Interviewer: What surface does the binder cover?

Designer: A patch of helices and neighbouring strands on a Clostridia IrrE N-terminal-like domain-containing protein, mixing aromatic and charged side chains. All structures and binding changes here are a model's predictions, not observations.

Interviewer: The target sequence is MNKLFDIYADLHEAGVRMFDCEVGFAKAVTVELDDQFAVFIDPSQLSDSAEEACVVAHEAGHIMTGATHRVDSPLDLITRHERRAERWAIERLLPFDELCCALRAGIREPWELAEHFNLPPEFVVRALHFYQETRGFLCSQTEARNVLAFFGHVDI

The starting nanobody, numbered sequentially, is EVQLVESGGGTVQPGGSLRLSCEVSGTDAIVLGYGWDRQAPGKQRELVATIRDKTRELYADSVKGRFAISRDKDKNTVYLEMNNLKPEDTAVYYCDVNYATEGGFGFFISWGQGTQVTVSS

What do R52K and I109K do together?

Designer: The design is less likely to bind, by the model. In the starting binder's CDR2, R52 hydrogen-bonds to target Y8 and forms salt bridges with D20 and E52, while CDR3's I109 only grazes the target. No reliable pose emerges, and neither mutation can be singled out.

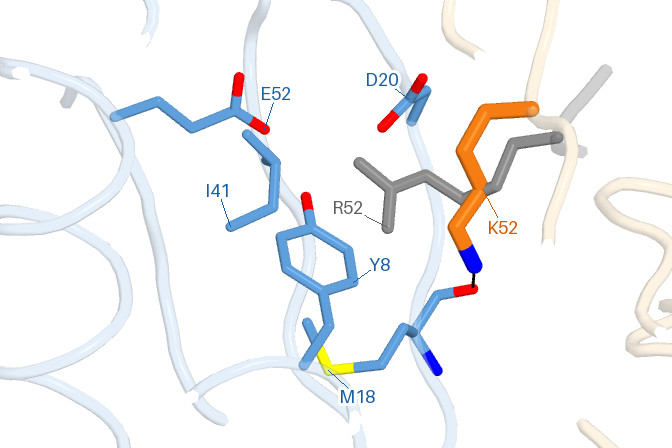
R52K beside target Y8, D20 and E52, with the old side chain gray, the new one orange and target residues blue. Only one of the repeated predictions is pictured each time, with dashes for its possible hydrogen bonds; some don't hold up in repeat predictions, and the text doesn't count them.

Interviewer: And F105I, in CDR3?

Designer: Predicted binding is about as likely as before. F105 merely brushes target L33, and isoleucine makes no lasting contact, suggesting the ring contributes little.

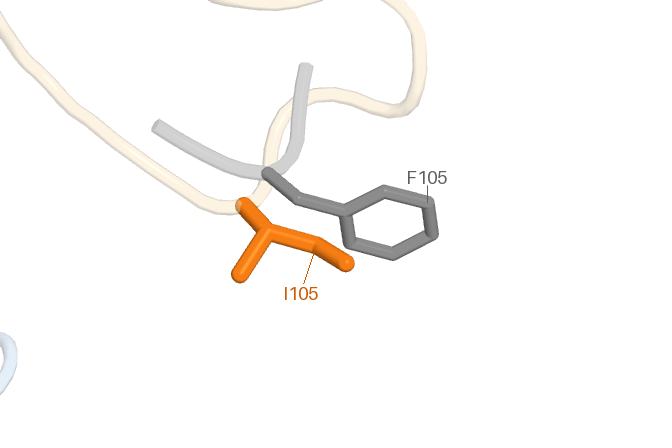
F105I, with no target residue close enough to draw.

Interviewer: What about L32I, L58G and F107I?

Designer: The model finds binding far less likely. In the current lead, L32 and F107 rest against target F19, and L58 covers target L4, F5 and Y8. Disturbing both hydrophobic patches may explain why no dependable pose remains.

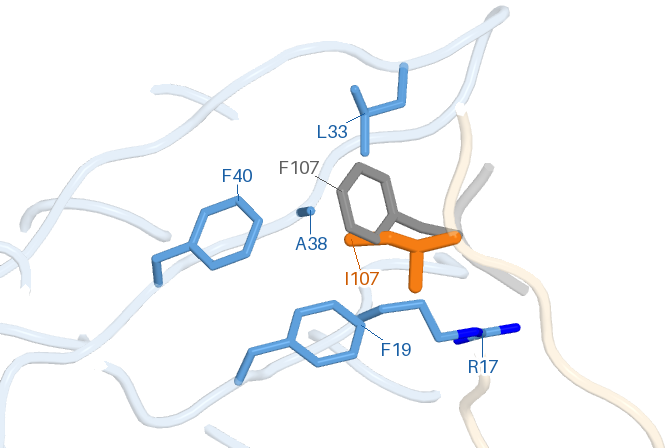
F107I with target R17, F19 and F40.

Interviewer: How does D96G fare?

Designer: The computed chance of binding hardly moves. CDR3's D96 loses its contact with target H12, but binder W111 now leans there, perhaps compensating.

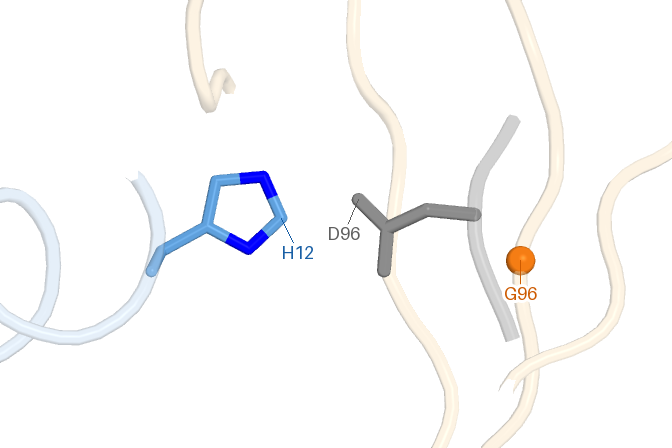
D96G with target H12.

Interviewer: And R56I?

Designer: That design is less likely to bind, the model says. CDR2's R56 hydrogen-bonds to target Y8, pairs with acidic D20 and E52, and lies against P43. Isoleucine offers neither charge nor a side-chain hydrogen bond, which probably explains the uncertain pose.

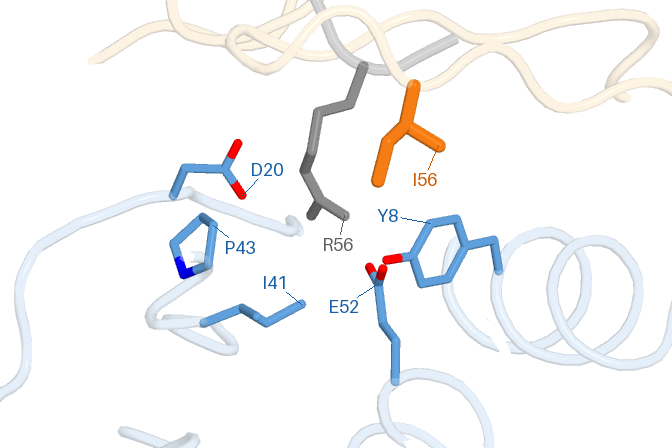
R56I with target Y8, D20, P43 and E52.

Interviewer: What happens with L32I, D96F and N98A?

Designer: Binding becomes far less likely in the prediction. The original residues touch target F19, H12 and, lightly, the strand from R17 to F19, respectively. Without a trustworthy pose, the cause stays unresolved.

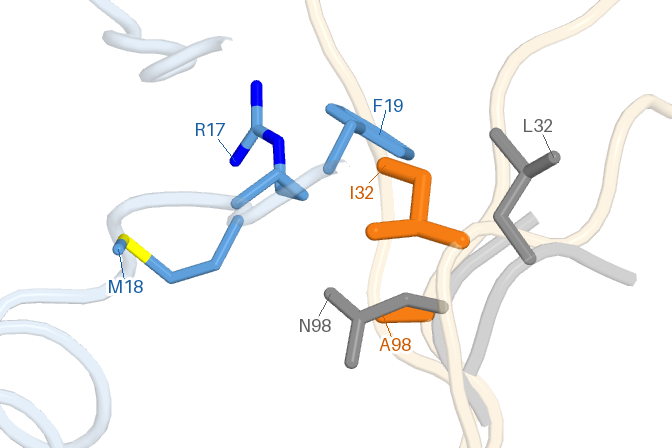
L32I and N98A, laid onto the earlier pose, with target R17, M18 and F19.

Interviewer: How about R56Y with Y59V?

Designer: By the model, it is less likely to bind. Tyrosine hydrogen-bonds to target E52 and touches L4 and S49, while binder V59 gains a backbone hydrogen bond to target N2. These apparently cannot replace arginine's salt bridges, though the mutations' effects are entangled.

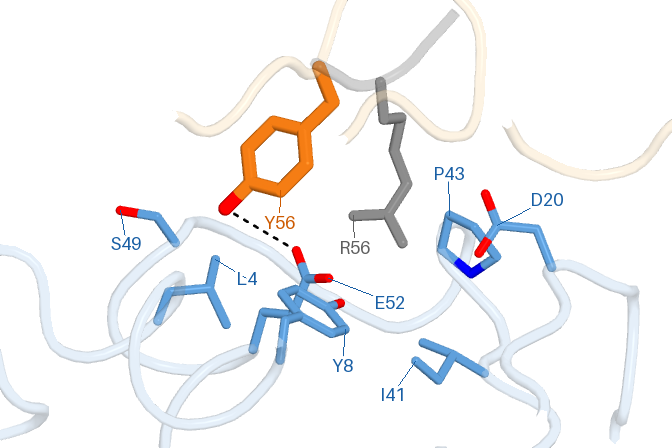
R56Y with target L4, D20, S49 and E52.

Interviewer: And R52H alone?

Designer: The predicted likelihood of binding falls. Histidine sits against target Y8, M18 and D20 without arginine's hydrogen bond or salt bridges. The short ring seems to offer too little in exchange.

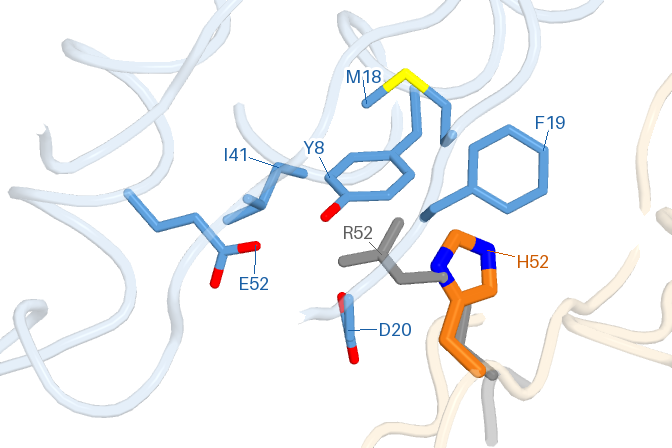
R52H with target Y8, M18, D20 and E52.

Interviewer: What comes of R52M, E57T and F107I?

Designer: The model rates this design less likely to bind than the current lead. It gives up R52's charge and the F107 ring against target F19 and F40, while E57 has no stable contact to lose. The pose is unreliable, and no single mutation can be blamed.

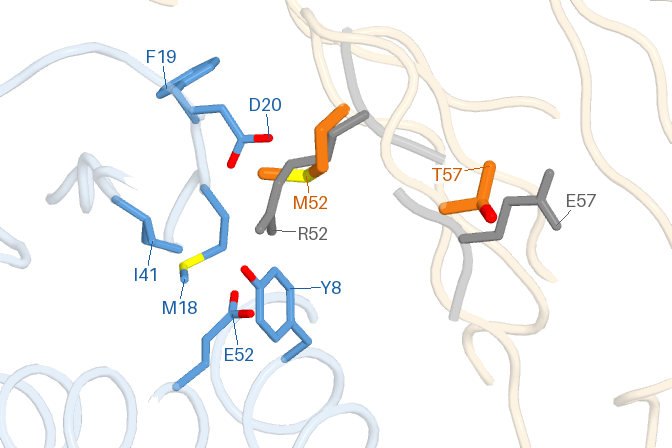
R52M and E57T with target Y8, M18, D20 and E52.

Interviewer: And R56S with D96E?

Designer: Far less likely to bind, according to the model. Serine cannot reproduce R56's salt bridges, and glutamate lengthens the side chain beside target H12. Either may matter, since no convincing pose forms.

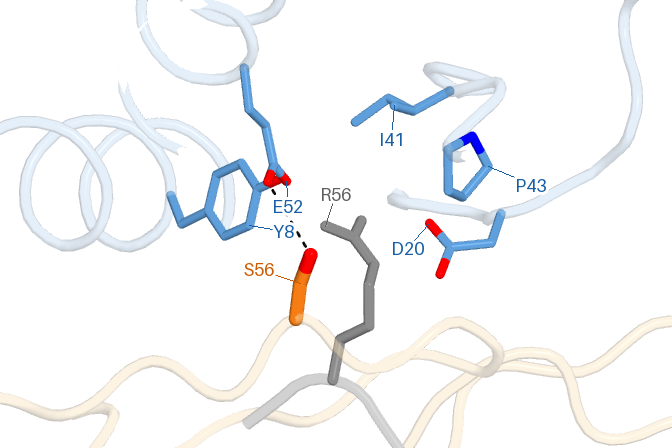
R56S with target Y8, D20 and E52.

Interviewer: What about R52M, T55G and F105L?

Designer: This one is more likely to bind, by the model, and becomes the current lead. Methionine lies along target Y8, M18, F19 and D20, so flexible, nonpolar packing may make up for the lost salt bridges. Binder G55 makes no lasting contact, and L105 still grazes the target. Binder N98 gains a hydrogen bond to target R17, while F107's backbone bond moves from R17 to Q36. The credit belongs to the combination.

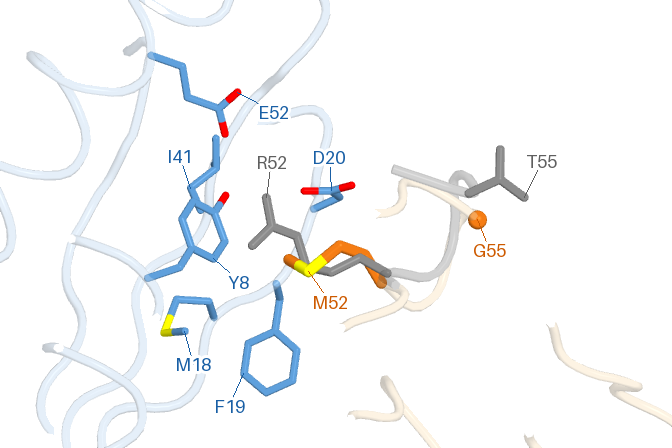
R52M and T55G with target Y8, M18, F19 and D20.

Interviewer: And G33T on that background?

Designer: Modelled binding becomes more likely, so it joins the current lead. This CDR1 glycine has no stable contact, whereas threonine hydrogen-bonds to the backbone of target M18, plausibly anchoring the loop to that strand. Binder V31 and N98 take over from L32 and F107 against target F19, and N98 loses its hydrogen bond.

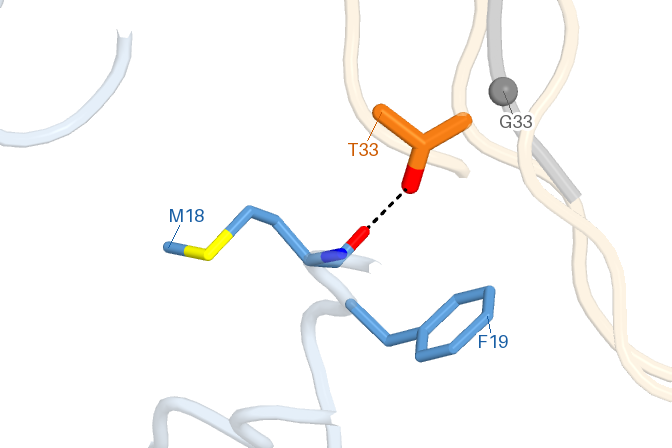
G33T with target M18 and F19.

Interviewer: What do E57T and Y99K do?

Designer: They make the design more likely to bind in the model, and both are kept. Their own contacts don't explain it: T57 has no stable partner, and K99, like the tyrosine, just brushes target F19. The gain may be indirect, as binder K54 pairs with target E22, N98 regains its bond to R17, and A100 settles against F19.

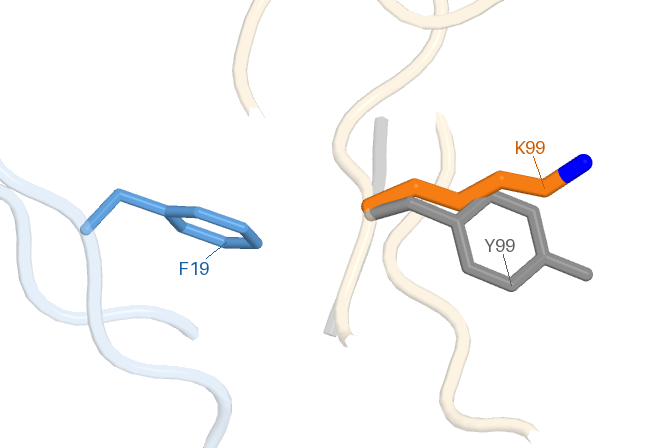
Y99K with target F19.

Interviewer: And R56A, N98F and A100D?

Designer: The predicted chance of binding drops sharply. R56's salt bridges and N98's hydrogen bond become impossible, and a charge replaces the alanine against target F19 and F40. Any of these could account for the lack of a credible pose.

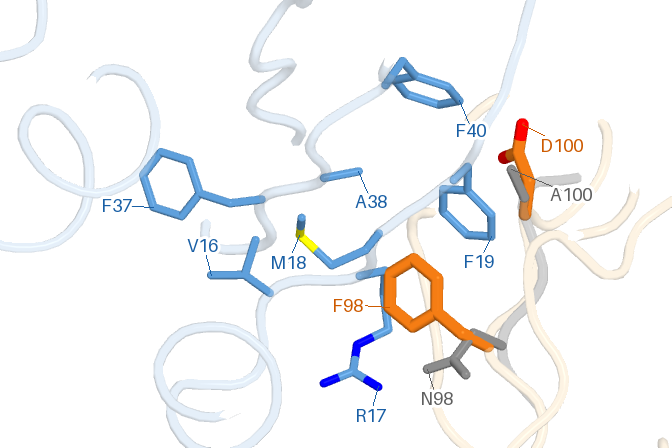
N98F and A100D, laid onto the earlier pose, with target R17, F19 and F40.

Interviewer: How do V31G, R56H and F107N fare?

Designer: The model makes binding far less likely, with no settled pose. Glycine removes a side chain from target F19, and histidine is shorter than arginine and mostly uncharged. In the current lead, F107 nestles among target R17, V31, L33, Q36, F37, A38 and F40, a largely nonpolar site that probably suits asparagine poorly.

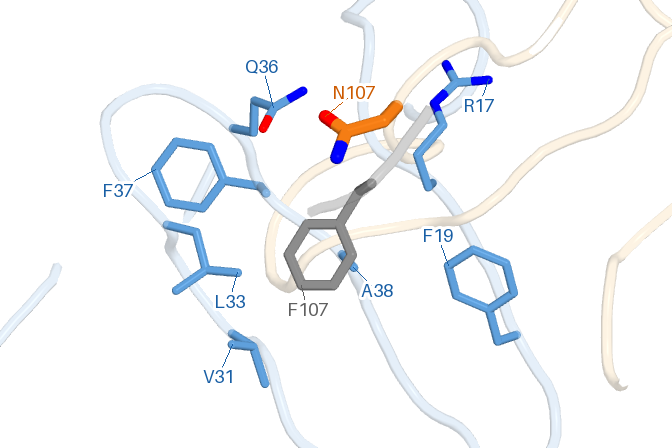
F107N, laid onto the earlier pose, with target R17, V31, L33 and A38.

Interviewer: And K99S with F107I?

Designer: That design is far less likely to bind, by the model. Isoleucine reaches only target R17 and F19, and the salt bridge from binder K54 disappears. Since K99 hardly touches the target, losing the ring is the likelier cause, though it isn't isolated.

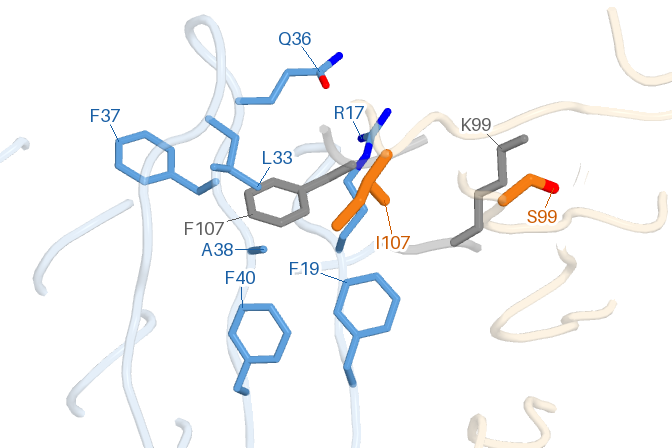
F107I and K99S with target R17, F19, L33 and F40.

Interviewer: Which design is best overall?

Designer: The one carrying G33T, R52M, T55G, E57T, Y99K and F105L. The model finds it far more likely to bind than the start, with moderate confidence in the interface.

Its sequence is EVQLVESGGGTVQPGGSLRLSCEVSGTDAIVLTYGWDRQAPGKQRELVATIMDKGRTLYADSVKGRFAISRDKDKNTVYLEMNNLKPEDTAVYYCDVNKATEGGLGFFISWGQGTQVTVSS

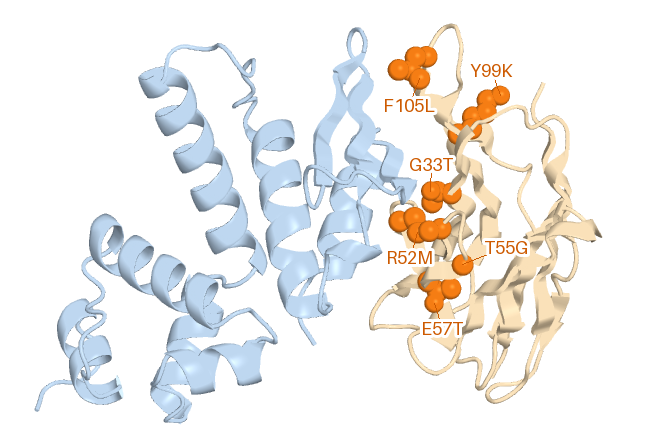
The final complex, target pale blue and binder pale orange, with side chains that differ from the start as orange spheres.

Interviewer: What does this target want from a binder?

Designer: The predictions favor arginine at binder position 56, facing target D20 and E52, and phenylalanine at 107, against the strands. They favor threonine at 33 for the target's M18 backbone and, in combination, methionine at 52. In the best design, binder L47, L58 and A60 cover the helix around target F5, and binder V31 and A100 cover target F19. Polar links run from binder D37, K54 and N98 to target H12, E22 and R17, respectively.

The predictions argue against histidine at 52 and against replacing R56 or F107, although F107 only ever changes alongside other mutations. Binder positions 96 and 105 look more forgiving, tolerating glycine and isoleucine respectively.